# Nanobody side chains against a DUF721 protein

The target was a DUF721 domain-containing protein from Burkholderiales.

Target sequence: MASAPRRPGAPPLPSSTLAIGQALAGSEPLALLARRMRESQDRLAAITPLLPPAMRSSVRAGPIDDTGWSLLASSNAVAAKLRQMLPALEAHLRTRGWDGPPLRVKLLGPG

Starting nanobody (both chains numbered sequentially, without an antibody scheme): QVQLQESGGGLVQPGGSLRLSCAASGTDISYTTTGWYRQAPGKERELVASIRGSGRTKYAESVEGRFTISRDNVKNTLYLQMNSLKPEDTAMYYCRDVAYDSWGQGTQVTVSS

Here is the predicted structure of the unmutated complex.
């Protein structure tokens, strides 16, 4: 007869999401993940001036790892335009001091 | 939010060696271009060595073959191994993350007999 404490009615994540994120960011693997997420957003900010203004709300920063950095396009038309721009976007990133990984375009959605 | 902390400077005899370190936070130097710059009194700040996220390196002509830039991606730390030091290497040495245009406070290297 062992009893593990249970806390019925403990709130789920919405009101404690920031606290959990802050606690998790204090560990090394989660701190690295948070830095990579921040890096992806900063890279998008660096290339945003090259994007047509009407397209900027249709592009999101996606995952980054050693094999690639993904830009998330809201439609096939946006994805096709981004793919045409990849050489210019990669050159701009290098000039701004971000080198590798290769840039990829992925579609937002069920895909 | 990017912070760069240099260490390892000091006084050294000609022909000696020194290793500079730059601990970085707020950036992931495995994805950014980082480097060492130096400024001697009365001169403009100049690039000494840089390393790209890919690992490609670049050196000033005056230090090539004597200095080696490297990094530890786990510790997020940039290094400069300086061998065969000459009096003309005397300068304040600065660490920089190019992507965030962030600089450290500098560490003094003095080469004199």
């Amino acid at each position: 007869m062992a009893s593990a404490p249970r806390r019925p009615g403990a709130p789920p994540l919405p009101s404690s999401t920031l606290a959990i994120g802050q606690a998790l960011a204090g560990s090394e693997p989660l701190a690295l993940l948070a830095r990579r997420m921040r890096e992806s957003q900063d890279r998008l900010a660096a290339i945003t001036p090259l994007l047509p203004p009407a397209m900027r709300s249709s592009v999101r920063a996606g995952p980054i790892d050693d094999t690639g950095w993904s830009l998330l396009a809201s439609s096939n038309a946006v994805a096709a335009k981004l793919r045409q721009m990849l050489p210019a976007l990669e050159a701009h990133l290098r000039t701004r001091g971000w080198d590798g990984p290769p840039l990829r375009v992925k579609l937002l959605g069920p895909g | 939010q990017v912070q760069l902390q240099e260490s390892g400077g000091g006084l050294v005899q000609p022909g000696g060696s020194l290793r500079l370190s730059c601990a970085a936070s707020g950036t992931d130097i495995s994805y950014t271009t980082t480097g060492w710059y130096r400024q001697a009194p009365g001169k403009e700040r100049e690039l000494v060595a840089s390393i790209r996220g890919s690992g490609r390196t670049k050196y000033a002509e005056s230090v090539e073959g004597r200095f080696t830039i490297s990094r530890d991606n786990v510790k997020n730390t940039l290094y400069l191994q300086m061998n065969s030091l000459k009096p003309e290497d005397t300068a304040m040495y600065y660490c920089r993350d190019v992507a965030y245009d962030s600089w450290g406070q500098g560490t003094q290297v003095t080469v004199s007999s």

The structures and binding effects here are a prediction model's best guesses, and none was measured.

## CDR3 and CDR1 against the target's loop and helix

The first step, V98Y in the nanobody's CDR3, was predicted to be damaging. The valine had rested on G97 in a target loop, and with tyrosine the complex could not be placed reliably. Glycine has no side chain, so a partner sits directly against its backbone, and a large ring probably fit that close approach poorly.

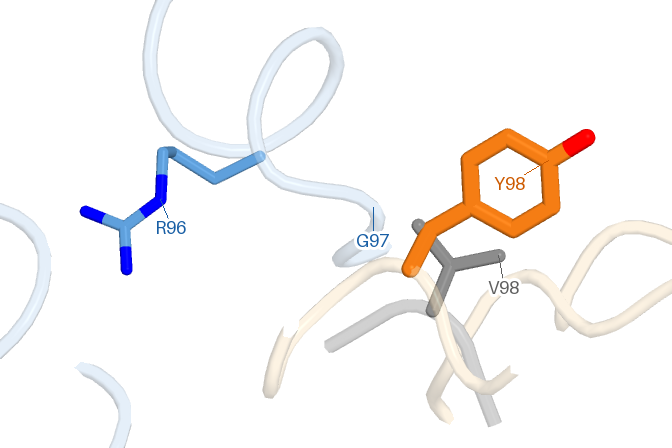
V98Y beside target R96 and G97, with the old side chain gray, the new one orange and target residues blue, as in all close-ups. Throughout, dashed lines are the polar contacts of just the one model drawn; the text goes by what most predictions agree on, which may be fewer bonds.

D28E/Y31F/V98T was predicted to be tolerated, so the starting design remained the parent, the base for further swaps. In CDR1, D28 had only grazed a target helix, whereas E28 formed a salt bridge with its R36. F31 gave up the tyrosine's hydrogen bonds to target R36 and D66 but still packed against R36, E39 and P101, adding I64 and D65. T98 lay on target G97 as valine had. Gains and losses may have cancelled.

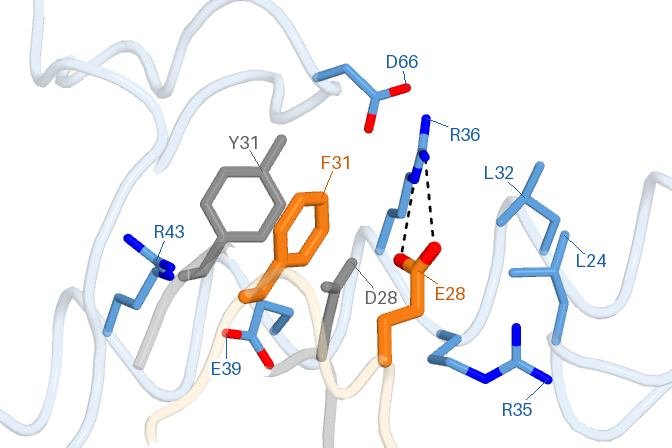
Y31F and D28E near target R35, R36, E39, R43 and D66.

With D28R/Y31K/A99D, predicted binding was much weaker, and no dependable complex emerged. Each swap was plausibly unfavorable. The new arginine would face the target's positive R35 and R36, lysine removed a well-connected ring, and aspartate put a charge where CDR3's alanine had touched target G97 and W98.

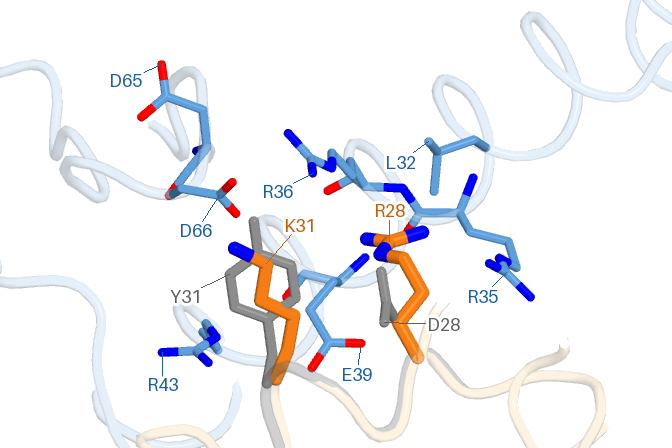
Y31K and D28R overlaid on the parent's pose, near target R35, R36, E39 and D66.

G26L/T32Y in CDR1 also gave a far weaker modelled interaction, leaving the binding mode uncertain. G26 had made no lasting contact, while T32 had packed against target W98. Tyrosine may have been too long for that spot, or the loop may have needed something other than leucine at 26.

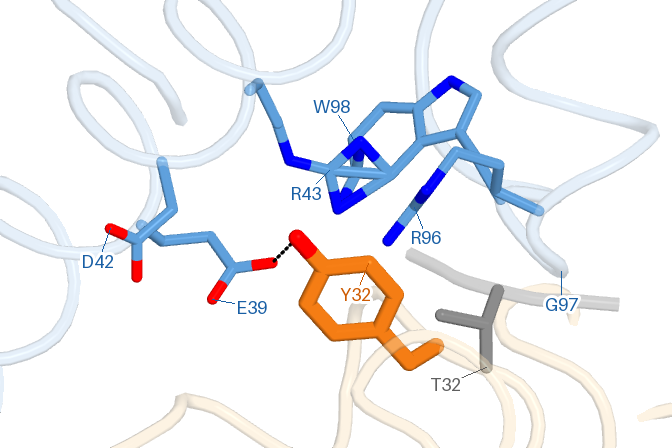
T32Y among target E39, D42, R43 and W98.

## CDR2 and the target's acidic residues

R52A in CDR2 was expected to make a weaker binder. The arginine had only brushed target R94 and D99, yet without it the model found no convincing arrangement. Those faint contacts hardly explain the loss, although a positive charge near the target's D99 may have helped.

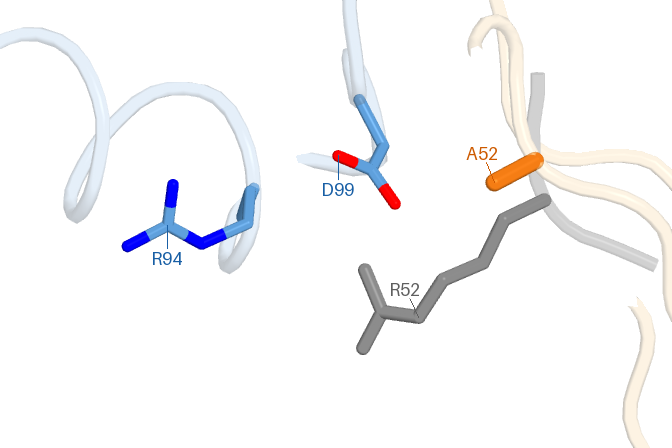
R52A next to target R94 and D99.

D28N/S54R/A99T was predicted to be severely damaging, and its placement was unreliable. It removed the CDR2 serine that had hydrogen-bonded to target D99, neutralized an acid near target R35 and R36, and put a branched side chain against target G97 and W98. Arginine can pair with aspartate, but may have been too long to replace this serine.

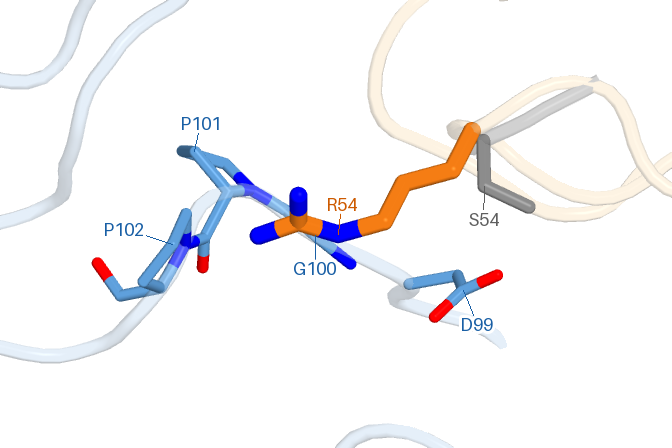
S54R overlaid on the parent's pose, beside target D99, G100, P101 and P102.

## CDR1 along the target's arginines

Predicted binding was weaker for Y31I/A99N, again without a trustworthy structure. The nanobody's Y31 had spanned target R36, E39, R43, D66 and P101, and isoleucine offers neither its reach nor its flat face. Asparagine in place of the small A99 could also have disturbed the packing on target W98.

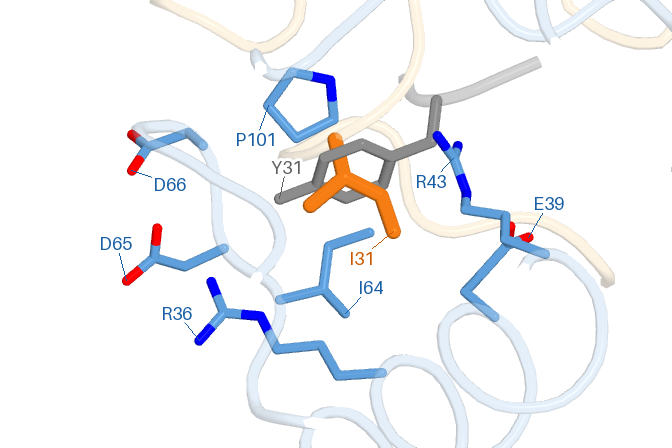
Y31I surrounded by target R36, E39, R43, D66 and P101.

D28E on its own was predicted to be advantageous and became the new parent. Where aspartate had scarcely reached the target helix, glutamate formed salt bridges with both R35 and R36 and packed on R36. The charge was unchanged, so the extra methylene probably supplied the necessary reach. Elsewhere, the nanobody's R52 gained a salt bridge to target D99, while its Y31 lost a hydrogen bond to the target's D65 backbone and its Y100 stopped packing on target D42.

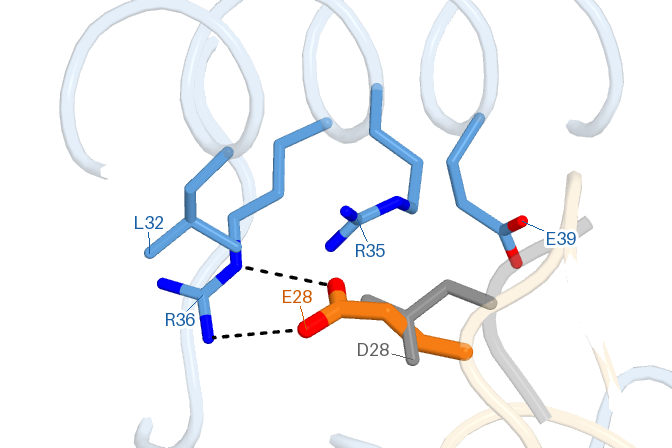
D28E facing target L32, R35, R36 and E39.

The modelled interaction got weaker with Y31P/G53A/A99G. Proline touched only target E39 and W98, losing the tyrosine's broad network. It also lacks an amide hydrogen, which may explain the missing backbone bond to target D99. In CDR2, A53 lost the glycine's backbone bond to that same aspartate. The nanobody's G99 traded packing for hydrogen bonds to target R96 and W98, apparently too little compensation.

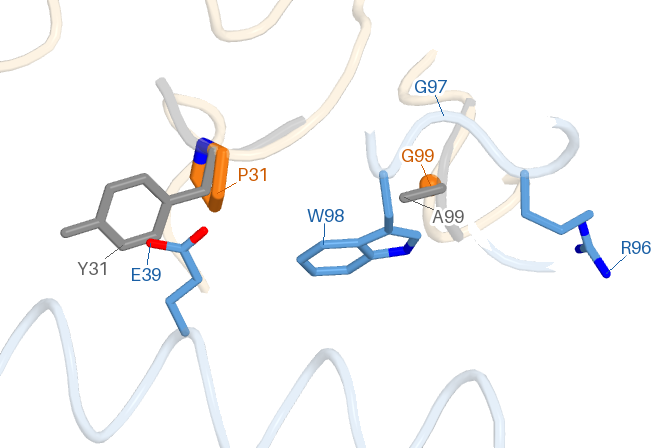
Y31P and A99G near target E39, R96, G97 and W98, with the parent overlaid on the new pose.

E28D/T32G/V98N was expected to be a much weaker binder, and the model could not settle on a complex. Returning to aspartate undid the reach toward target R35 and R36. Glycine removed the side chain that had met target W98, and asparagine changed the shape and polarity of the contact with target G97.

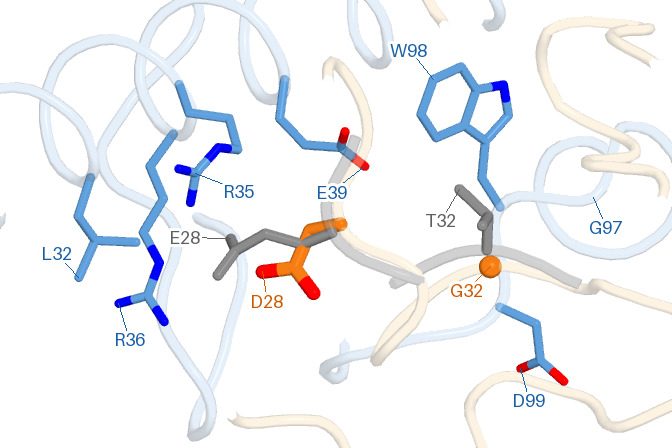
E28D and T32G overlaid on the parent's pose, near target R35, R36, G97 and W98.

## Around the target's G97 and W98

T33N/A99V was predicted to be strongly damaging, with no credible binding mode. CDR1's T33 had packed on target G97 and shared a backbone hydrogen bond with it, while A99 had touched both G97 and W98. Valine may have crowded this close contact, though the asparagine could equally have been responsible.

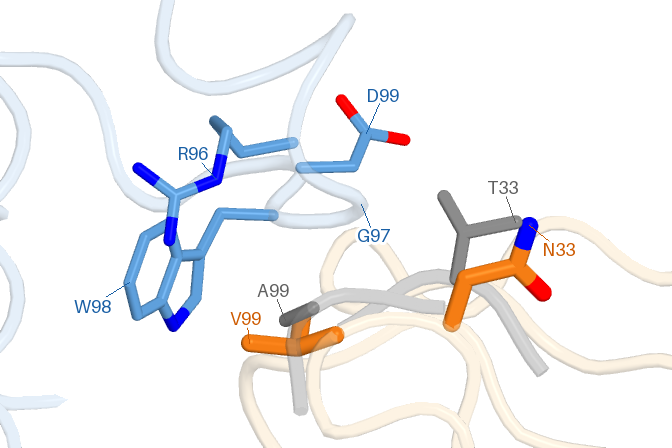
A99V and T33N along target R96, G97, W98 and D99.

For Y31S/Y100F, predicted binding was far weaker and the docking uncertain. Serine is too short to cover the target's E39, I64, D65 and P101 as Y31 had. In CDR3, phenylalanine kept a ring that could meet target W98, but lacked the hydroxyl for Y100's hydrogen bond to target D42. The two losses could not be separated.

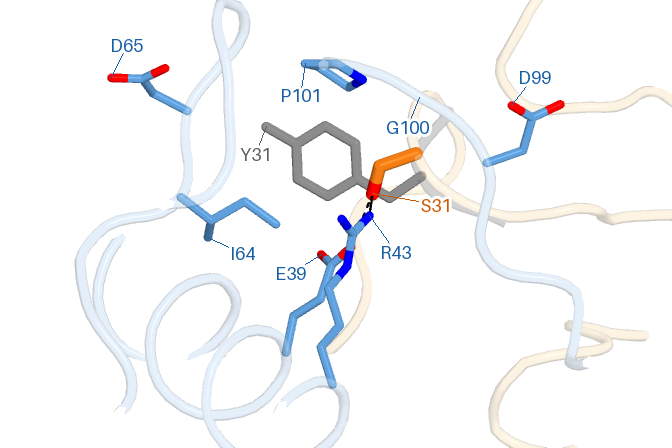
Y31S amid target E39, R43, I64, D65 and P101.

V98T alone weakened the modelled interaction. Threonine packed on target G97 just as valine had, so the contacts do not explain the result. The two are similar in shape, and exchanging a methyl for a hydroxyl brought no new hydrogen bond to the target.

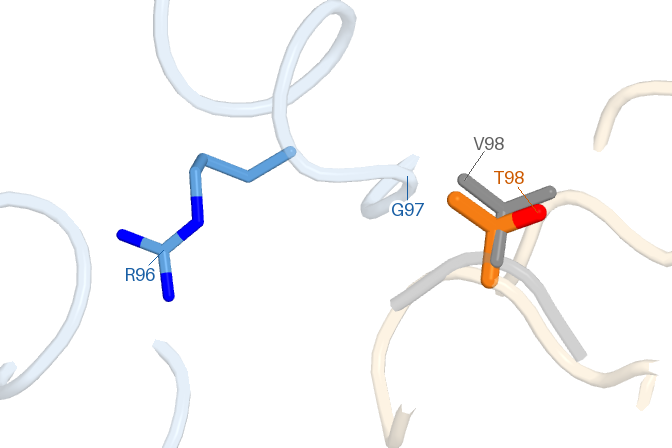
V98T against target R96 and G97.

## CDR2 and the charged rim

T27E/G53R was predicted to be tolerated, leaving the D28E design as the parent. The nanobody shifted, and R53 replaced glycine's backbone bond to target D99 with a salt bridge to D66 and packing on P101, though it sat near the target's positive R43. E27, at a previously marginal position, packed on target R38 but approached the negative D42. E28 also lost its bridge to target R36, and Y31 its packing on target I64 and D65. The new contacts seemed to be offset by these costs.

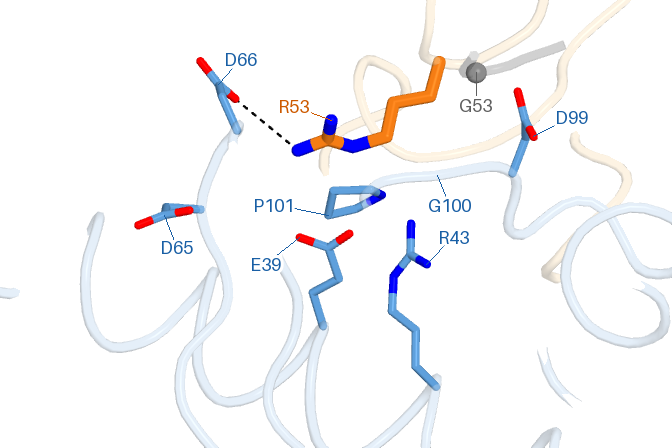
G53R near target R43, D66, D99 and P101.

R52Y/V98N was expected to give a far weaker binder, and no well-defined complex was found. In the parent, R52 had formed a salt bridge with target D99, despite lying close to the target's R94. Tyrosine cannot supply that charge. Asparagine also displaced the valine on target G97, so the loss could not be assigned to position 52 alone.

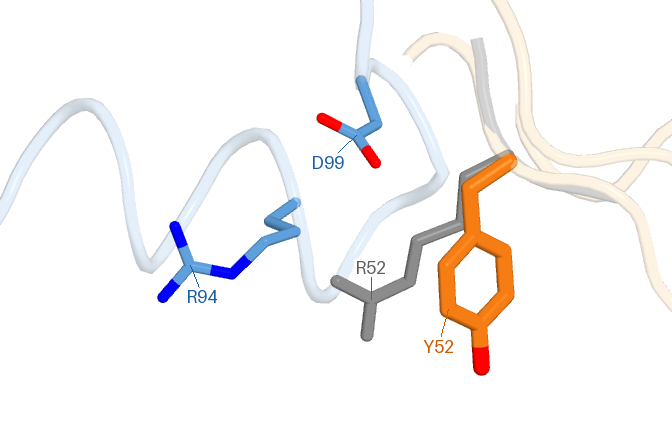
R52Y overlaid on the parent's pose, beside target R94 and D99.

## CDR1 between the target's E39 and D99

G26K/T32H/V98T made the modelled interaction much stronger, and all three swaps were carried forward. H32 kept the threonine's contact with target W98 and added both packing and a hydrogen bond to target E39. Its compact polar ring thus linked the target's helix and loop. K26 only skimmed target R35 and R38, and T98 stayed on target G97.

The nanobody's T33 and G53 also gained hydrogen bonds to target D99, and R52 no longer crowded target R94, although A99 lost contact with target G97. Histidine looks the likeliest contributor, since V98T alone had been unfavorable, but it was never tested separately.

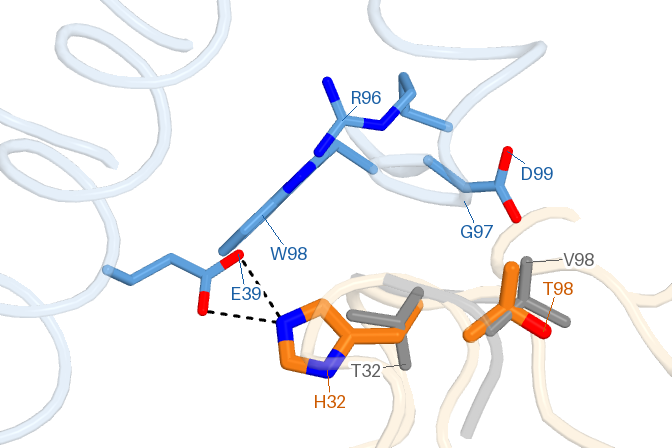
T32H and V98T near target E39, G97, W98 and D99.

Y31F/T33Q was predicted to be advantageous, and both swaps were kept. F31 lost the hydroxyl's bonds to target R36 and D66 but retained the packing on E39, I64, D65 and P101 and the backbone bond to D99. Its backbone also bonded to target R43. Q33 preserved threonine's packing on target G97 and its backbone bonds to G97 and D99, while losing a side-chain bond to D99. The contacts do not readily explain the gain, but they suggest that the ring at 31 mattered more than its hydroxyl.

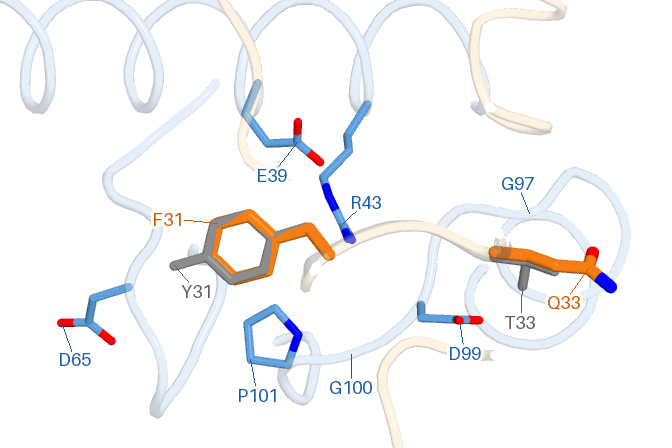
Y31F and T33Q near target E39, R43, G97, D99 and P101.

## What this target wants from a binder

The best design overall carried G26K/D28E/Y31F/T32H/T33Q/V98T. Its interface was confidently modelled, and its predicted binding was much stronger than that of the starting nanobody.

Final sequence: QVQLQESGGGLVQPGGSLRLSCAASKTEISFHQTGWYRQAPGKERELVASIRGSGRTKYAESVEGRFTISRDNVKNTLYLQMNSLKPEDTAMYYCRDTAYDSWGQGTQVTVSS

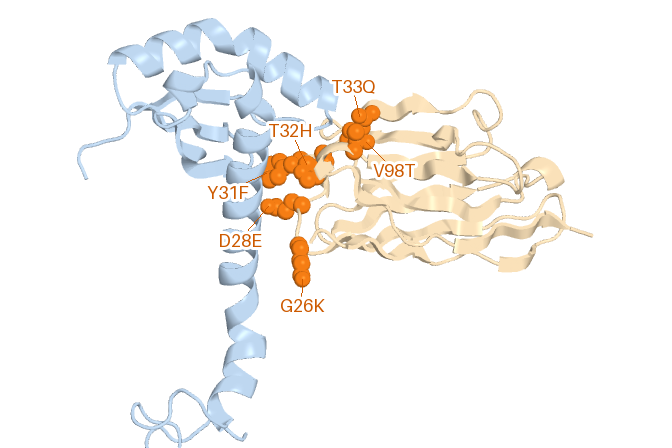
The final complex, with the target pale blue, the nanobody pale orange and side chains that differ from the start as orange spheres.

The predictions favored an interface led by CDR1. Nanobody position 28 wanted glutamate, long enough to reach target R36. Position 31 suited an aromatic ring against target E39, I64, D65 and P101, with the hydroxyl optional. Histidine at 32 joined target E39 and W98, while position 33, as threonine or glutamine, bonded through its backbone to target G97 and D99.

In CDR2, the predictions favored keeping R52 to pair with target D99, supported by the backbone of G53. In CDR3, they favored a compact residue at 98 on target G97, alanine at 99 against target W98, and tyrosine at 100 to bond with target D42. Threonine at 98 appeared in the best design but was unfavorable as a lone swap.

The clearest things to avoid were a large ring at nanobody position 98 and stripping away the arginine side chain at 52. Designs with a non-aromatic residue at 31, a basic or neutral one at 28, tyrosine or glycine at 32, or any replacement for A99 also had weaker predicted binding, though those swaps were only seen in combinations.